Replacements in a minibinder against Porphyromonas TsaE

The target is the tRNA threonylcarbamoyladenosine biosynthesis protein TsaE from Porphyromonas, or possibly one domain of it.

Target sequence: MSAIKWGEDKAIVYGLDEISTVAKFLLNELGDTSVWLFDAPMGAGKTTLIKDLCHSLGVTEVTSSPTFAIVNEYHTDRGDAVYHIDAYRLETHDDLRNIGATDYLHSGDYCFVEWPALFIPFLPEKTARLRIEVDGDQRRLTLLDEATPFIYDPR

Starting binder sequence: MKLTKEEARELYEELIEIALELAEVTPVYFRRAYGEGDEEAKEIYLRLFAIKQALRRVILEVKAQ

Predicted starting complex, target first:
Amino acid sequence: MSAIKWGEDKAIVYGLDEISTVAKFLLNELGDTSVWLFDAPMGAGKTTLIKDLCHSLGVTEVTSSPTFAIVNEYHTDRGDAVYHIDAYRLETHDDLRNIGATDYLHSGDYCFVEWPALFIPFLPEKTARLRIEVDGDQRRLTLLDEATPFIYDPR
Amino acid sequence: MKLTKEEARELYEELIEIALELAEVTPVYFRRAYGEGDEEAKEIYLRLFAIKQALRRVILEVKAQ
């Protein structure tokens, strides 16, 4: 098992069996940023990574990607909230207004956001933008700067 | 120039409505650009991305009032 560390271009390379180690590494590196945005294709392991992030934060509940709810709210063993937001099924102006995304994104609690392109105008000042690319059985996670567009289609 | 609290709140609400409109049209151009390889749609998507980033900065500035 190799050590997880930032390489060039703020990227790390890992196998699916290393996702738990990556989750701990990212929390250590990005722990002062509550809103994390995941730009990644279906099957990249982003939901598994988010599950491991929640576990590392002390969530003991069963976690899963939101489907109909869009947002799942979990609590750590210290009582802090953690939000898992999946915009895959959002389609309309009213959908966005009805879920109250701004409240979650500005709460100060961790928000792990899948398919984040819809939320850009509503983001707080500080976010972590993460791209996951698939290369066979490996994944490449890159920390993106703010100017880099999201490229993975939620539809 | 400083806005009153009331003016800032009204402006914030108007900016949020604009952001909602931009969010609603984004998926169409994103799908055409990256799902279908439409170069014209890609140009529009990139412009929408830049507009949304600028709008975010303005929204944050007004919210700080």
């Amino acid at each position: 098992m190799s050590a997880i560390k930032w390489g060039e271009d703020k990227a790390i390379v890992y196998g699916l069996d290393e996702i738990s180690t990556v989750a701990k590494f990212l929390l250590n590196e990005l722990g002062d940023t509550s809103v994390w945005l995941f730009d990644a294709p279906m099957g990249a392991g982003k939901t598994t990574l988010i599950k491991d992030l929640c576990h590392s934060l002390g969530v003991t509940e069963v976690t899963s990607s939101p489907t109909f709810a869009i947002v799942n709210e979990y609590h750590t063993d210290r009582g802090d909230a953690v939000y898992h937001i999946d915009a895959y099924r959002l389609e309309t102006h009213d959908d966005l207004r009805n879920i109250g995304a701004t409240d979650y994104l500005h709460s100060g609690d961790y928000c792990f956001v899948e398919w984040p392109a819809l939320f850009i105008p509503f983001l707080p000042e500080k976010t972590a933008r993460l791209r996951i690319e698939v290369d066979g059985d490996q994944r490449r996670l890159t920390l993106l700067d703010e100017a880099t567009p999201f490229i993975y289609d939620p539809r | 120039m400083k806005l009153t609290k009331e003016e800032a709140r009204e402006l914030y609400e108007e900016l949020i409505e604009i952001a909602l409109e931009l969010a609603e049209v984004t998926p169409v151009y994103f799908r055409r650009a990256y799902g279908e390889g439409d170069e014209e749609a890609k140009e529009i998507y990139l412009r929408l991305f830049a507009i949304k980033q600028a709008l975010r900065r303005v929204i944050l500035e007004v919210k700080a009032q």

All structures and outcomes described here are computed predictions, and no binding has been measured.

Step 1. Replacing A with F at binder position 19 is predicted to be severely damaging. A19, in the first helix, lies against the target's P121 and F122, and the variant cannot be placed on the target with confidence. A space that suits a methyl group probably has no room for an aromatic ring. The starting design remains the incumbent, the best so far.

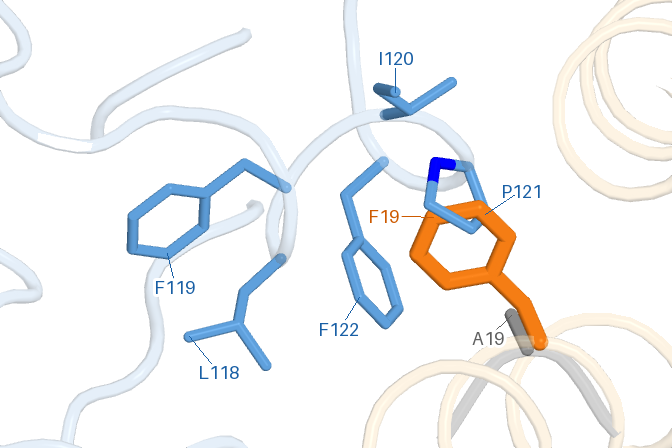
A to F at position 19, overlaid on the earlier pose, with the old side chain gray, the new one orange and target residues, including P121 and F122, blue. Each close-up shows one of several predicted models, with close polar atoms joined by dashes; the text goes by what most predictions agree on, which may be fewer bonds.

Step 2. With L to P at position 20, the modelled interface deteriorates sharply. L20 reaches from the first helix to the target's H93, L96, R97 and F122, whereas the proline variant has no reliable binding mode. Proline both shortens the hydrophobic side chain and removes a backbone hydrogen bond donor that the helix uses, so either effect could be responsible.

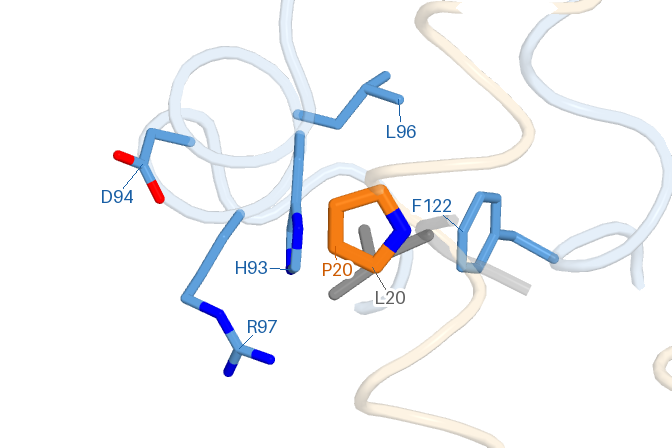
L to P at position 20, overlaid on the earlier pose beside target H93, L96, R97 and F122.

Step 3. R to W at position 56, in the second helix, is far inferior by the score. R56 rests on the target's P121, L123 and E125, hydrogen bonds to the backbone from L123 to E125, and forms a salt bridge with E146, despite the like charge of target R129 nearby. Tryptophan yields no dependable complex, plausibly because its rigid, neutral ring cannot reproduce that polar network.

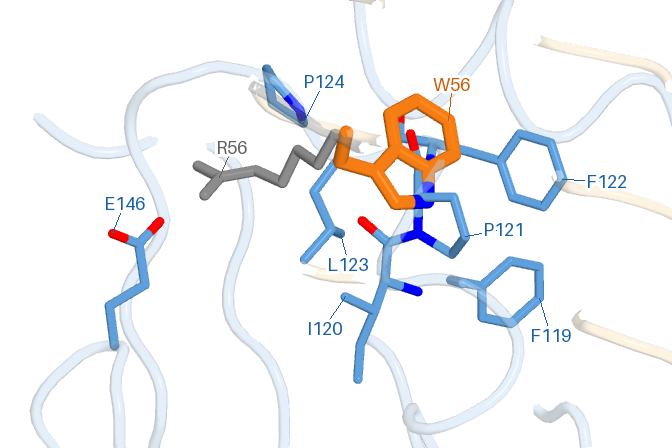
R to W at position 56, overlaid on the earlier pose near target P121, L123 and E146.

Step 4. A smaller replacement, R to T at position 56, is predicted to be highly damaging. The binder's placement again becomes uncertain. Threonine can form hydrogen bonds, but it is uncharged and probably too short to reach the target backbone or E146.

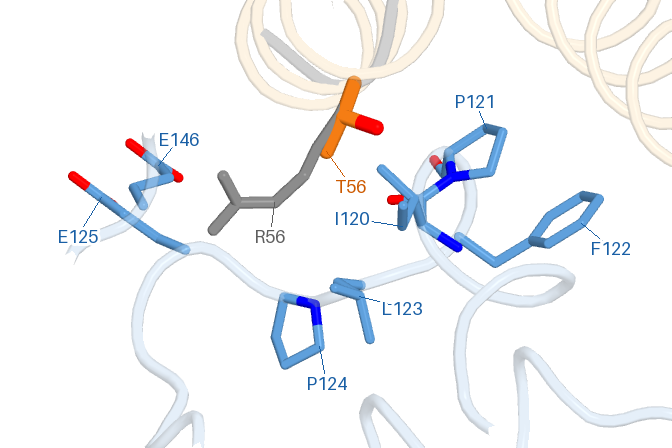
R to T at position 56, overlaid on the earlier pose near target P124, E125 and E146.

Step 5. The modelled interface deteriorates with F to Y at position 49. In the second helix, F49 contacts the target's I120, A147, T148 and P149. Tyrosine keeps I120 and P149, adds F150, and hydrogen bonds to target R129 and the F150 backbone. Meanwhile, binder Q53 loses its bond to R129, and binder R56 its bond to the L123 backbone. Accommodating the hydroxyl seems to cost more than its new bonds repay.

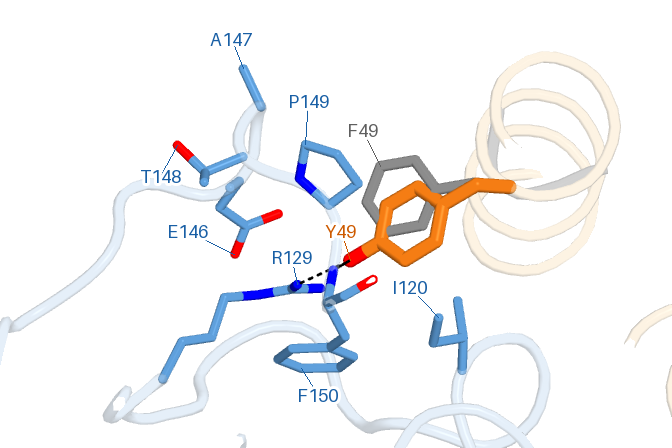
F to Y at position 49, with target I120, R129, P149 and F150.

Step 6. R to L at position 56 is much inferior by the score, and no convincing complex emerges. Leucine might imitate the hydrocarbon stem of arginine against target P121, but it offers nothing to E146 or the backbone carbonyls. Hydrophobic contact alone appears insufficient here.

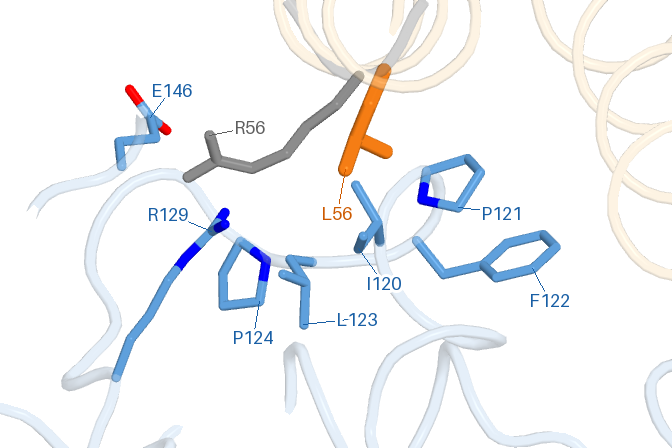
R to L at position 56, overlaid on the earlier pose near target P121, L123 and E146.

Step 7. A to E at position 50 is predicted to be advantageous, and the variant becomes the incumbent. Neither residue at this second-helix position makes a persistent contact with the target, so the contacts do not explain the gain.

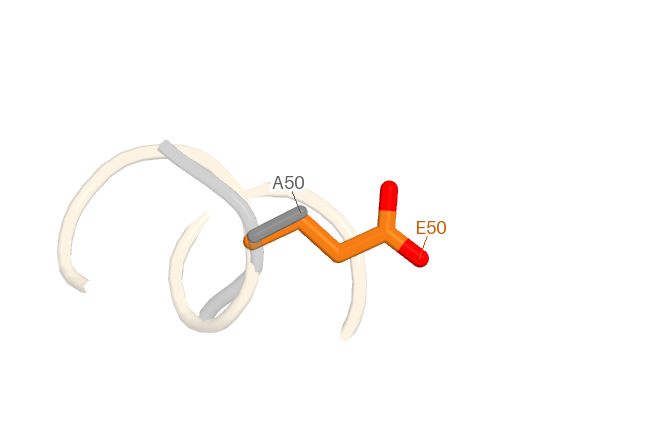
A to E at position 50, with no target residue near enough to be drawn.

Step 8. With P to F at position 27, the modelled interface deteriorates greatly. P27, in the first helix, sits against target L118, while phenylalanine instead meets P154 and R155 at the end of the target chain. Binder L55 also loses touch with target P121, suggesting that the large ring disturbs the seating of both helices.

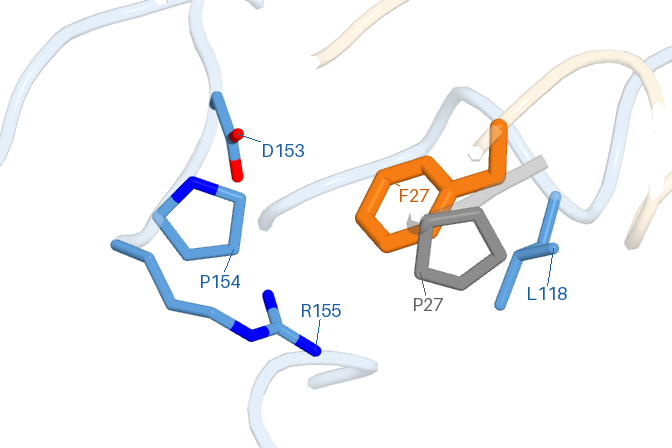
P to F at position 27, with target L118, P154 and R155.

Step 9. L to R at position 46 is predicted to be very damaging. L46, in the second helix, covers target P149, and with arginine the binding geometry is uncertain. The nonpolar proline ring is presumably a poor partner for a long, charged side chain.

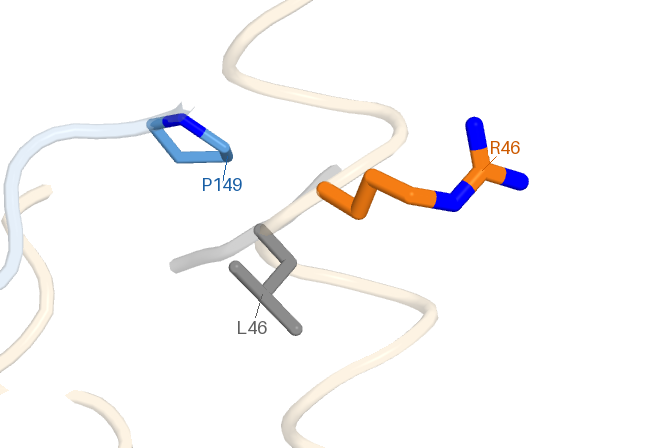
L to R at position 46, beside target P149.

Step 10. By the score, F to K at position 30 is far inferior. In the incumbent, this first-helix phenylalanine contacts the target's W115, I151, Y152 and D153. Lysine could in principle pair with D153, yet no trustworthy arrangement is found. The patch seems to need nonpolar coverage more than a complementary charge.

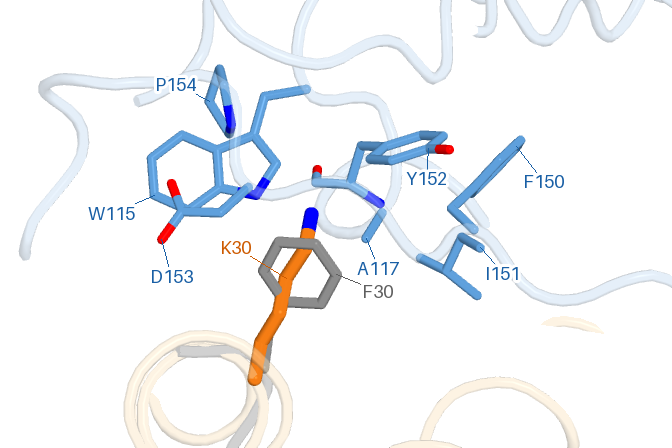
F to K at position 30, overlaid on the earlier pose near target W115, I151, Y152 and D153.

Step 11. The modelled interface deteriorates severely with R to Q at position 56. The incumbent's arginine bonds to the backbone of target P124 and E125 and pairs with E146, while the glutamine variant has no well-defined placement. Glutamine retains hydrogen bond donors but is shorter and neutral. Together with tryptophan, threonine and leucine, it suggests that this site needs reach and positive charge along with hydrogen bonding.

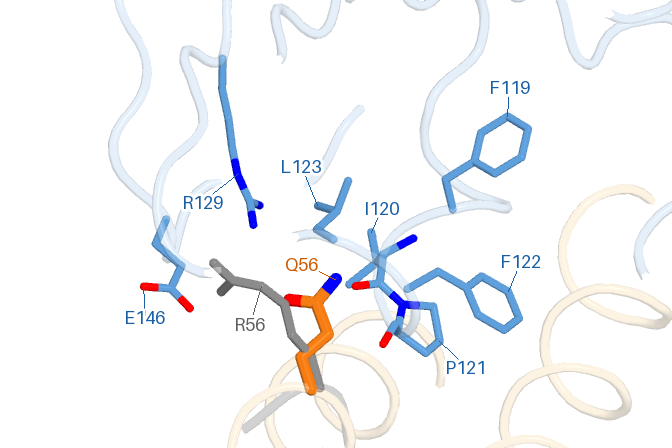
R to Q at position 56, overlaid on the earlier pose near target P121, L123 and E146.

Step 12. F to L at position 30 is superior by the score and joins E50 in the incumbent. Leucine gives up target W115 but keeps I151, Y152 and D153. Along the same helix, binder A23 now meets target L118, binder T26 meets target A117, and binder R31 bonds to the backbone of target R155. A smaller side chain that, unlike lysine, stays nonpolar may let the helix settle closer.

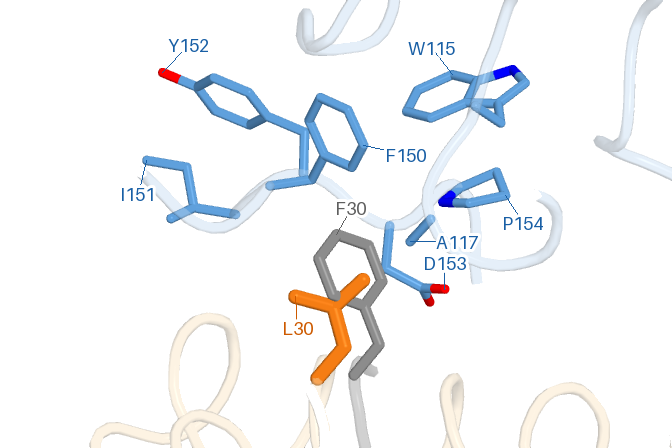
F to L at position 30, with target W115, I151, Y152 and D153.

Step 13. V to E at position 28, in the first helix, is predicted to be strongly damaging. Valine has no lasting target contact, whereas glutamate touches target R155. Binder P27 exchanges target L118 and R155 for D153, and binder T26 leaves target A117, although binder E24 gains a bond to the backbone of target H93. The new contact may draw the helix and the target's tail out of their better alignment.

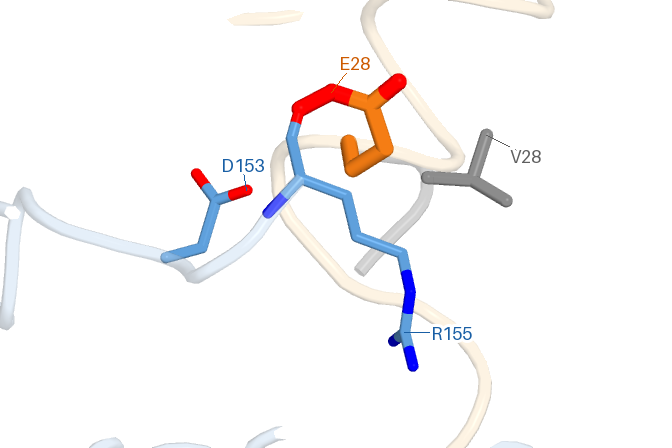
V to E at position 28, with target D153 and R155.

Step 14. F to L at position 49 is inferior by the score. Leucine retains target P149 but no longer reaches I120, A147 or T148. Binder Q53 loses its bonds to target R129 and the E146 backbone, and binder A23 parts from target L118. The exchange that helps at position 30 apparently leaves this site underfilled.

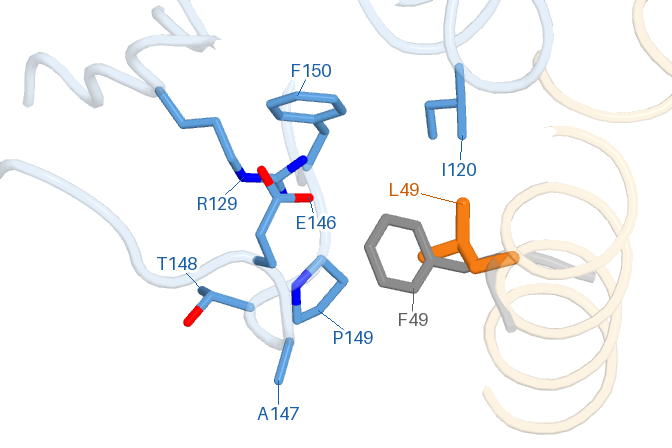
F to L at position 49, with target I120, A147, T148 and P149.

Step 15. With A in place of F at position 49, the modelled interface deteriorates drastically. A methyl group can hardly span the target surface between I120 and P149, and the variant finds no credible position. The progression from phenylalanine through leucine to alanine suggests a need for bulk, while tyrosine indicates that this bulk is best kept nonpolar.

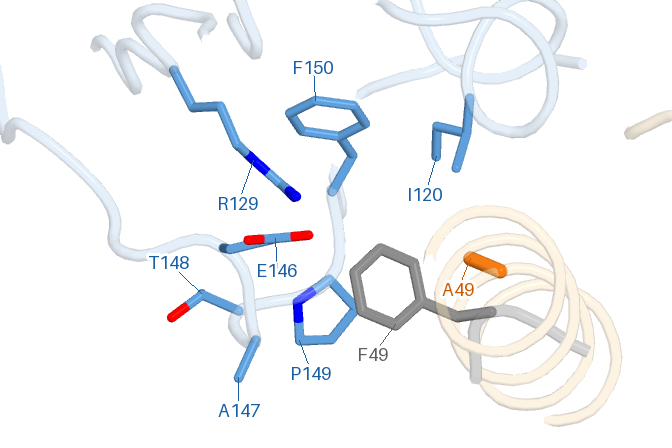
F to A at position 49, with target I120, A147, T148 and P149.

Step 16. Y to W at position 34 is predicted to be damaging. Y34, in the first helix, leans on target I151, but tryptophan holds no consistent contact. Binder L30 also loses I151, and binder T26 and P27 lose target A117 and L118, respectively. The larger ring probably fits poorly, and a new bond from binder E24 to the backbone of target H93 does not compensate.

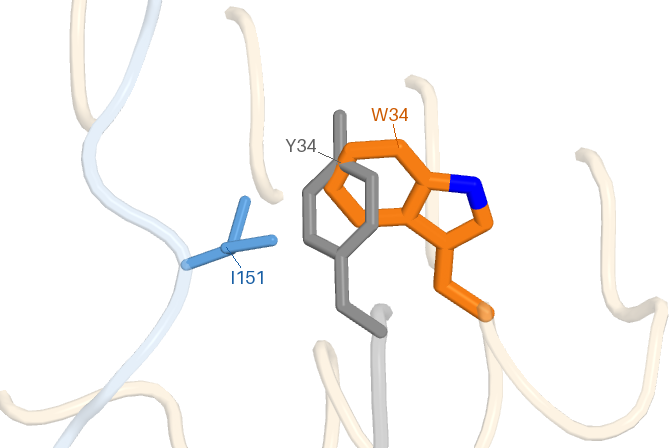
Y to W at position 34, beside target I151, with the old binder overlaid on the new pose.

Step 17. The modelled interface improves with K to A at position 52, and the replacement is kept. In the second helix, alanine contacts the target's I120 and P121 just as lysine does. Binder Y45 gains contact with target P149, while binder T26 and P27 lose target A117 and R155, respectively. Alanine favors helices and may preserve the useful packing without holding a charge against a nonpolar surface.

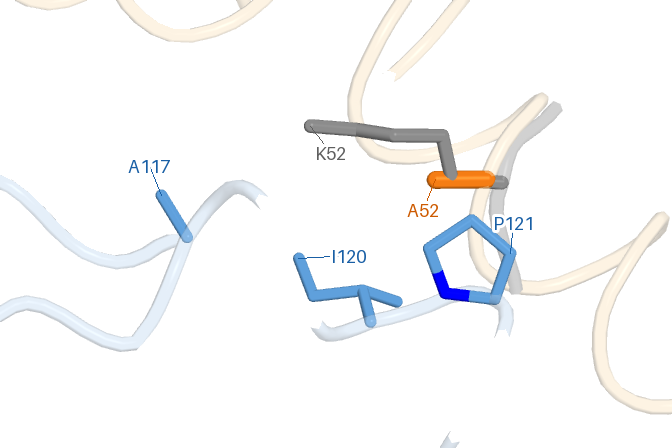
K to A at position 52, with target A117, I120 and P121.

The best design carries A to E at position 50, F to L at position 30 and K to A at position 52. It is far superior to the start by the score, and its interface is predicted with confidence.

Final binder sequence: MKLTKEEARELYEELIEIALELAEVTPVYLRRAYGEGDEEAKEIYLRLFEIAQALRRVILEVKAQ

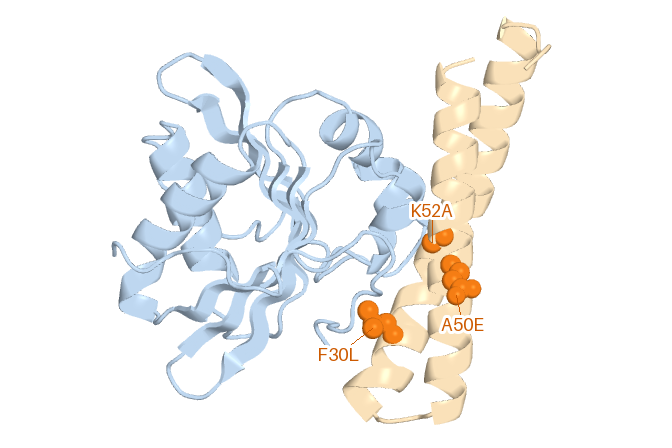
The final complex, with the target pale blue, the binder pale orange and the changed side chains L30, E50 and A52 as orange spheres.

Against this target, the predictions favor two helices that cover the nonpolar surface formed by L118, I120, P121 and F122 and the loop around P149 and I151. On the binder's first helix, they favor a small residue at 19, leucine at 20, proline over a bulky ring at 27, leucine at 30 and tyrosine over tryptophan at 34. On the second, they favor nonpolar leucine at 46, phenylalanine at 49 and alanine at 52, with glutamate at 50 helping for no evident structural reason. Binder R56 appears to be the main polar anchor, engaging the target backbone and E146, while binder Q53 bonds to target R129 alongside it.

The predictions argue against every tested substitute for R56, proline at 20, positive charge at 30 or 46, glutamate at 28, extra bulk at 19, 27 or 34, and shrinking or hydroxylating the side chain at 49. They tend to favor side chains that fit the available space over those that add a contact at the expense of their neighbors.